# An antibody against the helical face of CopZ

The surface this antibody covered on CopZ, a copper chaperone from Bacillaceae, ran across two helices and the loops beside them. One helix was rich in charged side chains, while the other led into a loop with exposed backbone.

Target sequence: MELTLEVNGMSCEKCRESVKDALQTLEGVHGVEVLLESGKVHIAYDEAYVSKGLMKEAVRAQGYEAVG

Starting antibody Fv: VH: QVQLLESGGKLVKPGGSLRLSCAASGFTFSDYYMIWIRQAPGKGLEWISYINRGGNLTIYADSLMGRFTISRDNAKNSLYLQMNSLRTEDTAVYYCARRGPPSFDSSGNYSFDVHWGQGTLVTVSS VL: DIVMTQSPLSLPVTPGEPASISCRSSQSLVTVVGLNQLEWYLQKPGQSPQLLIYLASNRASGVPDRFSGSGSGTDFTLKISRVEAEDAGVYYCMQSYSDHDTFGGGTKVEIK

Predicted starting complex, target first:
């Protein structure tokens, strides 16, 4: 499964790293790519292990808001 | 038990170079961001550098003026700071610290911590 | 860089009395979801710094509940409800909002 989230508030390099790592530590997430300057995050995942809701929650815990 | 042990601090002359090491044990080193912080004698704390988990993103304080390089070797559980063109104002105790991204436990509890090493003294003097 | 200004610079305290330390940032530290990326550290005499508070108000593991952090945006406070002798040391605030972390100048707490 593939998902693209728009993530608001990732204005710094460390910010994008924290979002990427928070998503990658979720069981079922196989790949995460943060697109420069657009605030878009591409996620490859196994829906049997992880939901869109949990991925959004992980992003929010880093201080940012995911839409999509 | 989490341990970070800095080494390599010594007396060097201005213009010289020095490599600091930070040996990690008691945790999965590759899961953590690493930072260097320094403290000049009798002064406050100054963050100087950051490296991400994989070692492919590095960030430096502007005050270093490109003279220092942070690196890590995850296979050796080691963090490094290469310091070049040393100046008297670089005299400080240098700390490494691990900084984890926040995580959730199985009950949804948020956790975060920062663990500092003991520090190693670098003296830059003629 | 974000400038962090602490006050007071020195704080003599009688054991059992409360203490309050102020930290101000040159720009807001609050994220779009309301998280304040502000930390408090204590450096006891002869020791490495230790984390006390993260996200402005959350106590780190093992930190006694007499320590509390508050504030949002640009103004933050660390309070110690009843100071003990082991609380002596230098307290630093630090922002992690930007790529360049910055510390306040420190507040030295002395036991009288």
């Amino acid at each position: 499964m593939e998902l693209t989230l728009e993530v608001n508030g990732m204005s710094c390099e460390k910010c994008r790293e924290s979002v990427k790592d928070a998503l990658q530590t979720l069981e079922g997430v196989h790949g995460v790519e943060v697109l420069l300057e657009s605030g878009k995050v591409h996620i490859a995942y196994d829906e049997a292990y992880v939901s869109k809701g949990l991925m959004k929650e992980a992003v929010r815990a880093q201080g940012y808001e995911a839409v999509g | 038990q989490v341990q970070l042990l800095e080494s390599g601090g010594k007396l060097v002359k201005p213009g010289g170079s020095l490599r600091l090491s930070c040996a990690a044990s008691g945790f999965t080193f590759s899961d953590y961001y690493m930072i260097w912080i320094r403290q000049a004698p009798g002064k406050g704390l100054e963050w100087i550098s950051y490296i991400n988990r994989g070692g492919n993103l590095t960030i430096y304080a502007d005050s270093l003026m490109g003279r220092f390089t942070i690196s890590r070797d995850n296979a050796k559980n080691s963090l490094y700071l290469q310091m070049n063109s040393l100046r008297t104002e670089d005299t400080a105790v240098y700390y490494c610290a691990r900084r984890g991204p926040p995580s959730f436990d199985s009950s949804g509890n948020y956790s975060f911590d920062v663990h500092w090493g003991q520090g190693t003294l670098v003296t830059v003097s003629s | 860089d974000i400038v962090m200004t602490q006050s007071p610079l020195s704080l003599p305290v009688t054991p059992g009395e409360p203490a309050s330390i102020s930290c101000r940032s040159s720009q807001s530290l609050v994220t779009v979801v309301g998280l304040n990326q502000l930390e408090w550290y204590l450096q006891k005499p002869g020791q490495s710094p230790q984390l006390l508070i993260y996200l402005a108000s959350n106590r780190a593991s093992g930190v006694p509940d007499r320590f509390s952090g508050s504030g949002s945006g640009t103004d933050f406070t660390l309070k110690i409800s009843r100071v003990e002798a082991e609380d002596a040391g230098v307290y630093y605030c630090m922002q992690s909002y930007s790529d360049h972390d910055t510390f306040g100048g420190g507040t030295k707490v002395e036991i009288k």

Antibody residues carry H: or L: for the heavy or light chain and are numbered sequentially along each. Unprefixed residues belong to CopZ. Every structure and binding effect here was computed, not measured. Each step was compared with the reference, the best design up to that point.

## Around K14 and E17

The first step, L:S96->D, changed a CDR-L3 serine with no steady target contact. There was reason to expect binding to be neither stronger nor weaker, and the reference stayed. The aspartate formed a salt bridge with K14, but L:D101 already paired with that lysine, so another acid may have added little.

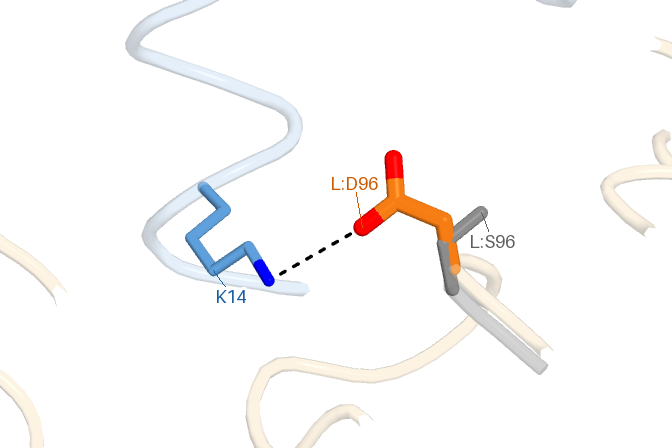
L:S96->D beside target K14, with the old side chain in gray, the new one in orange and target residues in blue. The close-ups each come from a single predicted structure, whose polar contacts are dashed; the discussion ignores those that don't recur across predictions.

H:L57->F replaced a CDR-H2 leucine resting against E13 and E17. The prediction was a less potent binder, and the change was dropped. The ring also reached K14, while L:D99 lost a backbone hydrogen bond to that residue. The extra bulk may have disturbed the fit there.

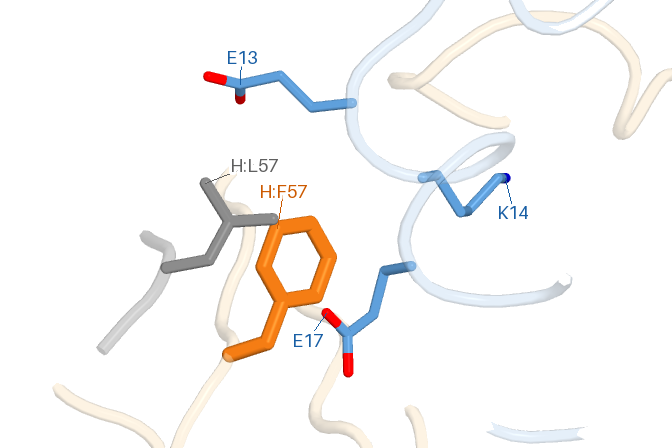
H:L57->F with target E13, K14 and E17.

## The G63 loop and the K14 contact

L:V32->T changed a CDR-L1 valine that touched G9 and Y64. The models suggested stronger binding, and this became the reference. Threonine is close to valine in shape but carries a hydroxyl, and it made a hydrogen bond to the G63 backbone. A small polar group seemed to suit this exposed main chain.

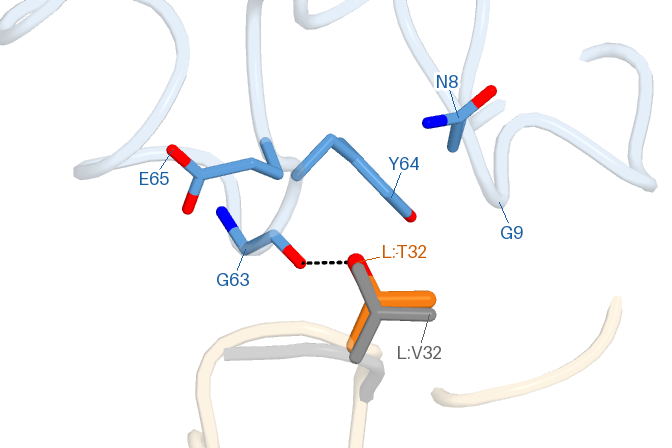
L:V32->T with target N8, G9, G63, Y64 and E65.

H:Y50->H altered the CDR-H2 tyrosine lying against K14. Predicted recognition of the target was far poorer, so tyrosine stayed. The histidine variant could not be placed reliably on CopZ, leaving no contacts to explain the loss.

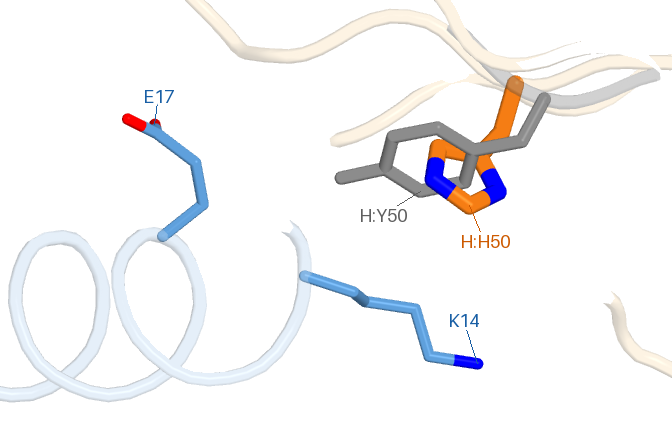
H:Y50->H with target K14 and E17.

L:V33->Y replaced a valine touching R60, G63, Y64 and E65. The computed verdict was stabilizing for binding, and the change joined the reference. Tyrosine kept those neighbours and added a main-chain hydrogen bond with G63. Next door, L:T32 traded its bond to the G63 backbone for one to the E65 backbone and met N8. The larger ring may have seated the whole loop better.

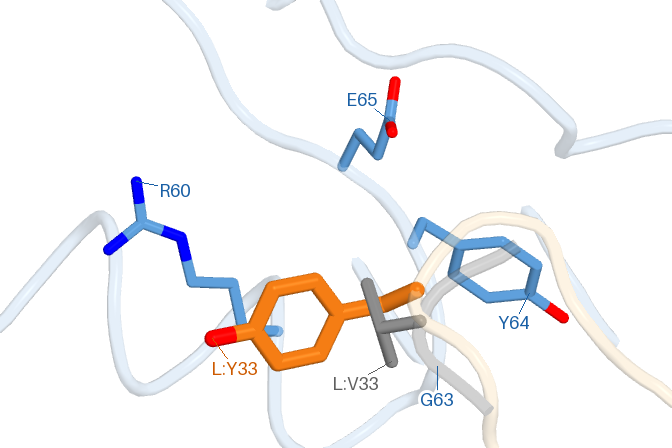
L:V33->Y with target R60, G63, Y64 and E65.

L:V30->L lengthened a CDR-L1 side chain with no lasting hold on CopZ. In this binder, it did not appreciably alter predicted binding and was not kept. Leucine did not engage the target either, and new contacts from H:P102 to D21 and A22 brought no evident benefit.

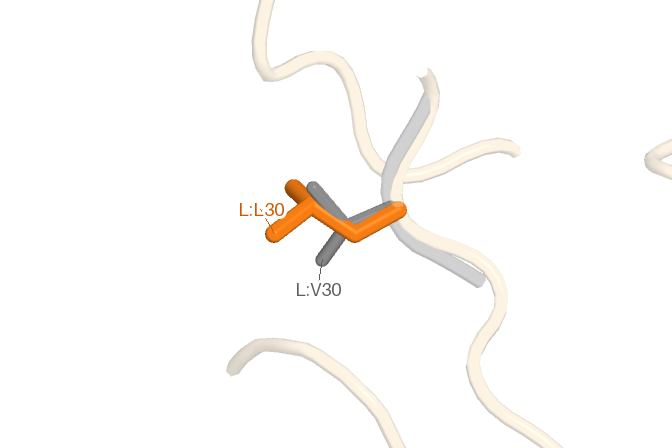
L:V30->L, with no target residue close enough to be drawn.

L:T32->I replaced the threonine, which by now touched N8 and G9 and hydrogen-bonded to the backbones of N8, G63 and E65. There was reason to expect weaker binding, so threonine remained. Isoleucine lay against N8, G9, Y64 and E65 but made none of those bonds. Like the original valine, it probably fell short for want of a hydroxyl.

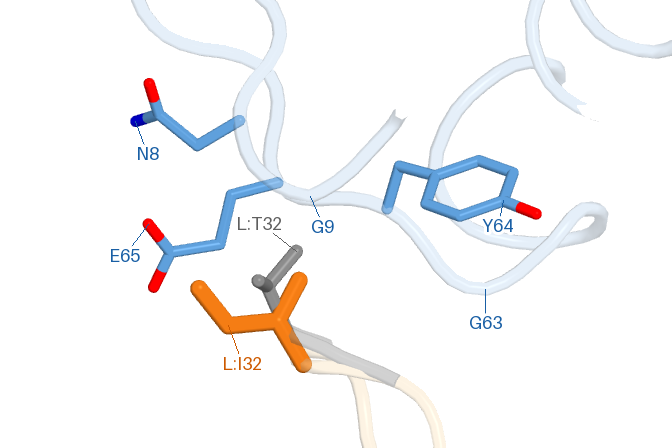
L:T32->I with target N8, G9, G63, Y64 and E65.

L:Y33->D exchanged the ring spanning R60, G63, Y64 and E65 for a short acid. The binder was predicted to be less potent, and the reference held. Aspartate kept the main-chain bond to G63 but lost E65 and formed no salt bridge with R60. Its smaller surface, and perhaps its charge near E65, could account for the decline.

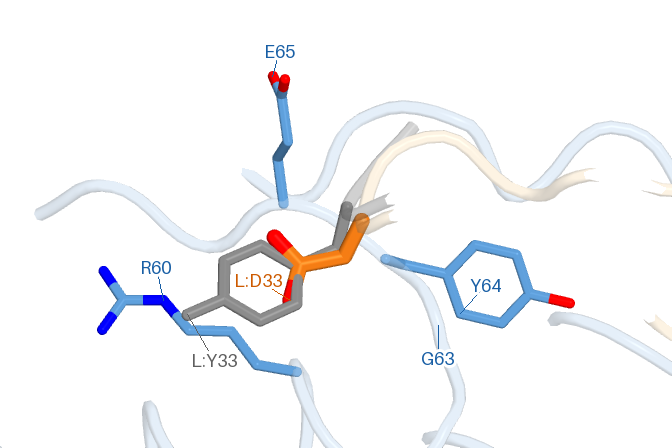
L:Y33->D with target R60, G63, Y64 and E65.

## CDR-H3 and the two helices

H:F104->L + H:Y110->I replaced two aromatics in CDR-H3. The phenylalanine had touched L54, E57, A58 and A61, and the tyrosine A61. The models pointed to stronger binding, and both changes entered the reference. Leucine retained E57 and A61, and isoleucine retained A61. On the other helix, H:Y33 gained a hydrogen bond to the S18 backbone, H:R53 gained one to T25, and H:P101 met S18. Smaller side chains may have let the heavy chain settle closer, though neither change could be credited alone.

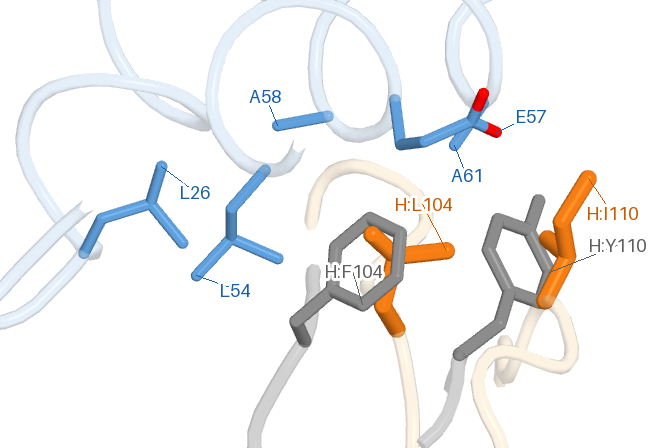
H:F104->L + H:Y110->I with target L26, L54, E57, A58 and A61.

H:P101->S + L:T32->I changed the proline against S18 and the threonine bonded to the N8, G63 and E65 backbones. Modelled recognition was far poorer, and the pair was discarded. Serine bonded to the S18 backbone, but H:Y33 lost its hydrogen bonds to E17, S18 and D21, and isoleucine again lacked threonine's bonds. Losing proline's rigidity may have added to the cost, but the serine was never tried alone.

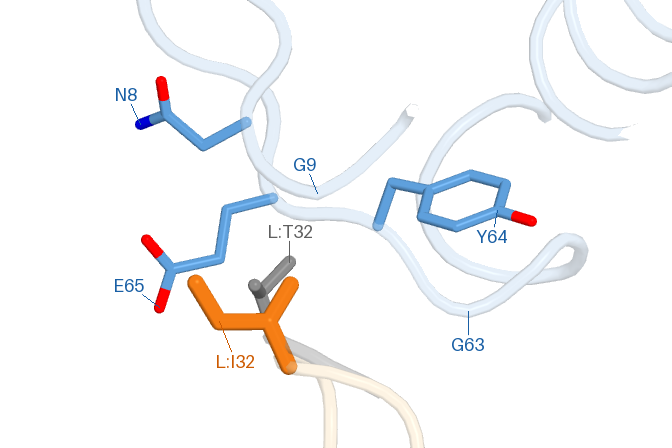
The L:T32->I part of this step, with target N8, G9, G63, Y64 and E65.

## The charged helix and the patch from A61 to Y64

H:R53->Y replaced the CDR-H2 arginine that formed a salt bridge with D21 and a hydrogen bond with T25. The computed verdict was strongly destabilizing for binding, so arginine stayed. Tyrosine still touched D21 and bonded to Q24, but could not pair with the acid's charge. H:Y33 also lost its bonds to the E17 and S18 backbones, suggesting that the salt bridge helped hold its neighbours in place.

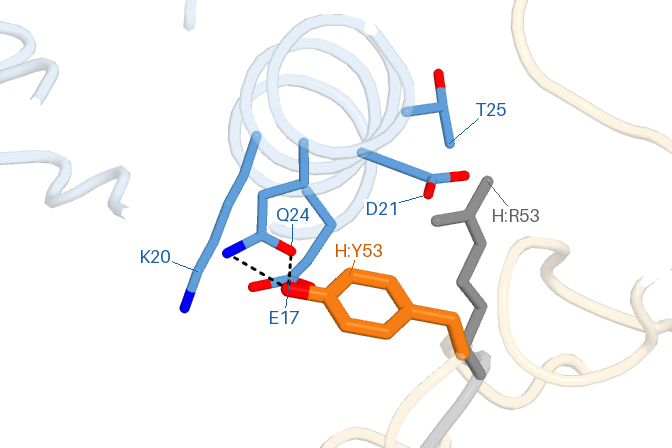
H:R53->Y with target E17, K20, D21, Q24 and T25.

L:Y33->T shrank the tyrosine that covered R60, G63 and Y64 and shared a main-chain bond with G63. In this binder, it reduced predicted binding and was set aside. Threonine added a bond to the G63 backbone but missed R60, and L:T32 lost its hold on N8 and E65. As with valine and aspartate, a short side chain seemed to support this loop less well than the ring.

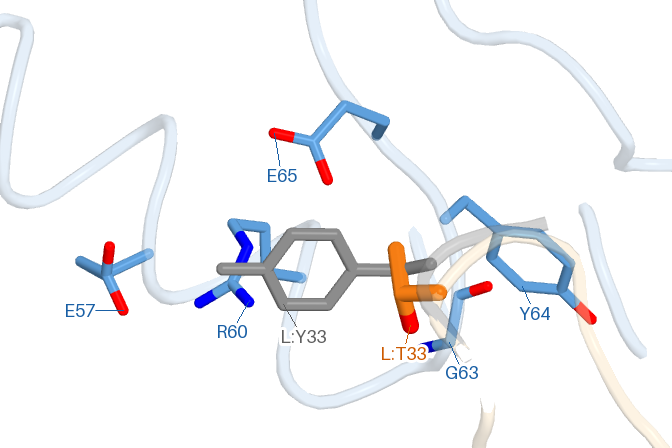
L:Y33->T with target E57, R60, G63, Y64 and E65.

H:Y50->T put a small polar residue in place of the ring against K14. There was reason to expect much weaker binding, and it was not adopted. Threonine made no steady target contact, while H:Y33 and H:N52 each lost an interaction with E17. It was probably too short to support the lysine.

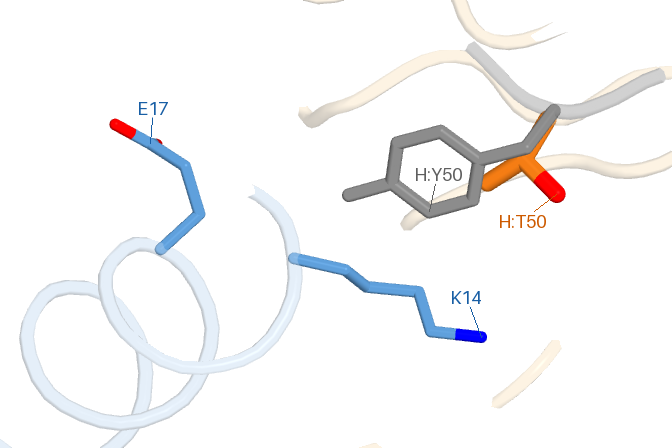
H:Y50->T with target K14 and E17.

H:P102->I changed a CDR-H3 proline that touched Q62 and bonded to it through its own backbone. The binder was predicted to be about equally potent, so proline stayed. Isoleucine kept the bond and leaned on A61, which H:L104 no longer touched. This looked like an even exchange of contacts.

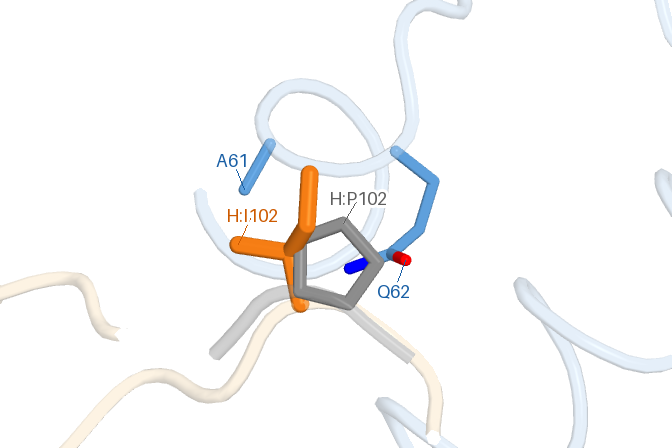
H:P102->I with target A61 and Q62.

H:L57->P returned to the leucine beside E13 and E17. The models suggested greatly weakened binding, and leucine was retained. Proline touched the same glutamates, and only the contact between H:P101 and S18 disappeared, so the contacts did not explain the size of the loss. Proline may have strained the CDR-H2 backbone.

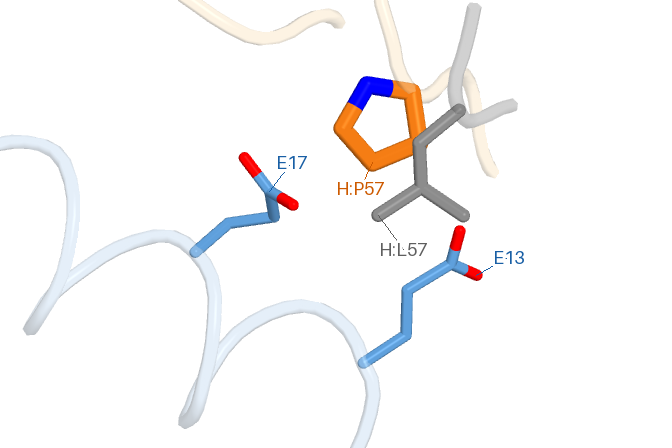
H:L57->P with target E13 and E17.

H:I59->D + H:L104->F changed an isoleucine against K14 and the leucine against E57 and A61. Predicted recognition was far poorer, and neither change was kept. Aspartate made no steady contact, despite the nearby lysine. Phenylalanine added R60, but H:Y33 lost its hydrogen bonds to E17, S18 and D21. Lost nonpolar cover for K14, renewed bulk in CDR-H3, or both could have been responsible.

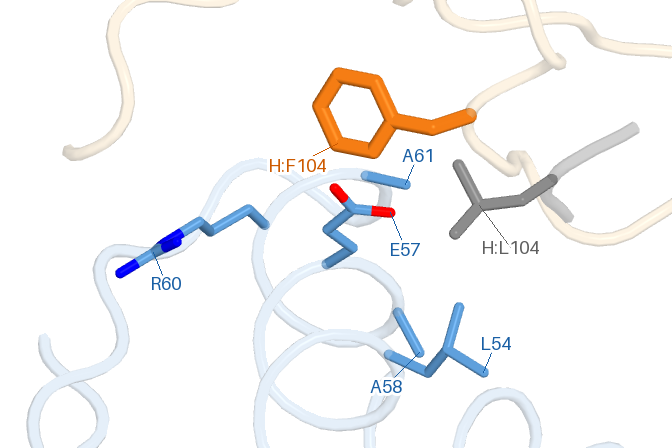
The H:L104->F part of this step, with target L54, E57, A58, R60 and A61.

H:Y50->Q replaced the tyrosine alongside K14 with a flexible amide. The computed verdict was strongly destabilizing for binding, leaving the reference unchanged. Glutamine only grazed K14, and L:D99 lost a backbone bond to it. Together with histidine and threonine, this suggested that the lysine needed a broad ring to lie against.

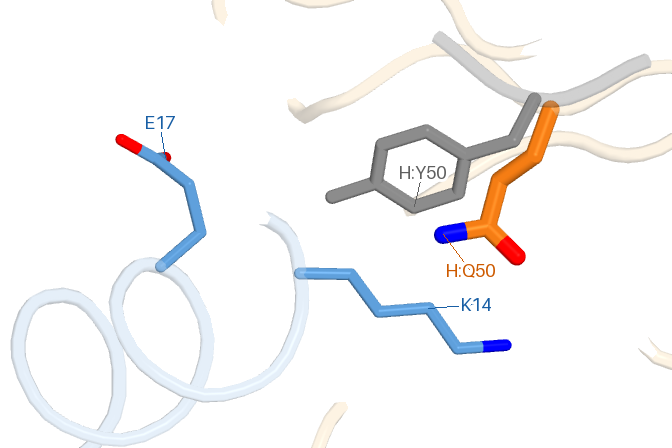
H:Y50->Q with target K14 and E17.

H:L104->F + L:T32->I changed the leucine on E57 and A61 and the threonine bonded to the N8, G63 and E65 backbones. In this binder, the pair sharply reduced predicted binding and was dropped. Phenylalanine added A58, isoleucine lacked threonine's hydrogen bonds, and both H:Y33 and H:P101 lost their hold on S18. Isoleucine alone had cost less on an earlier reference, which hinted that phenylalanine contributed without proving it.

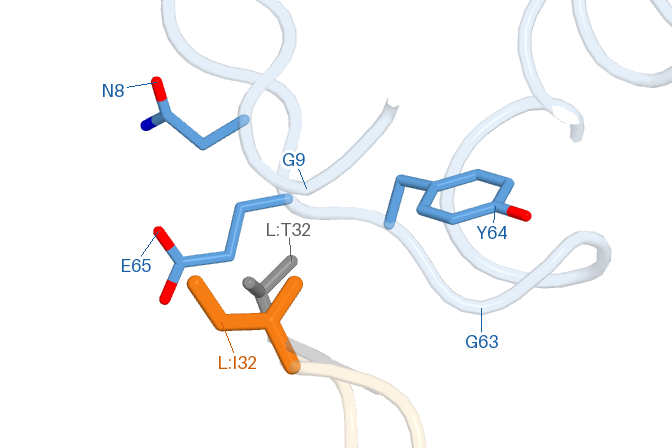
The L:T32->I part of this step, with target N8, G9, G63, Y64 and E65.

## The whole interface

The best design carried L:V32->T + L:V33->Y + H:F104->L + H:Y110->I. It was predicted to bind far better than the starting antibody, with a confidently modelled interface.

Final sequence: VH: QVQLLESGGKLVKPGGSLRLSCAASGFTFSDYYMIWIRQAPGKGLEWISYINRGGNLTIYADSLMGRFTISRDNAKNSLYLQMNSLRTEDTAVYYCARRGPPSLDSSGNISFDVHWGQGTLVTVSS VL: DIVMTQSPLSLPVTPGEPASISCRSSQSLVTTYGLNQLEWYLQKPGQSPQLLIYLASNRASGVPDRFSGSGSGTDFTLKISRVEAEDAGVYYCMQSYSDHDTFGGGTKVEIK

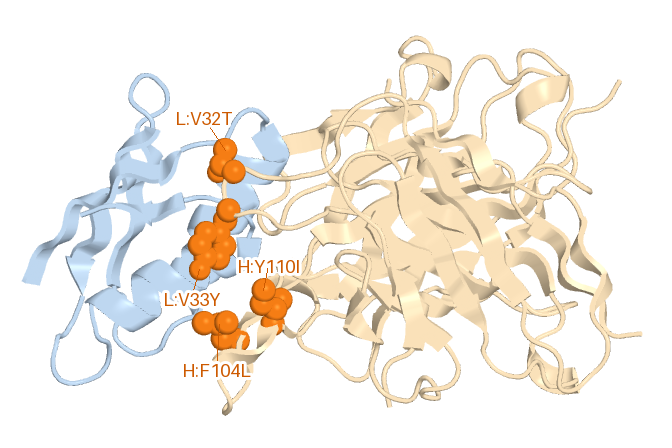
The final complex, with CopZ in pale blue, the antibody in pale orange and side chains that differ from the start as orange spheres.

On the charged helix, the predictions favored tyrosine at H:50 against K14, arginine at H:53 to pair with D21, and leucine at H:57 over E13 and E17. H:I59, L:D99 and L:D101 completed the setting for K14, while H:Y33 and H:N52 supplied hydrogen bonds along the helix. Around G63, the models preferred a small hydroxyl-bearing side chain at L:32 to bond with exposed backbone and a large aromatic at L:33 to reach R60. Near A61, they favored aliphatic residues at H:104 and H:110, taken as a pair.

The predictions argued against smaller residues at H:50 or L:33, loss of the charge at H:53, phenylalanine or proline at H:57, and a purely nonpolar side chain at L:32. An extra acid beside K14 brought no predicted gain, and new contacts were generally a poor trade when they came at the expense of the existing hydrogen bonds.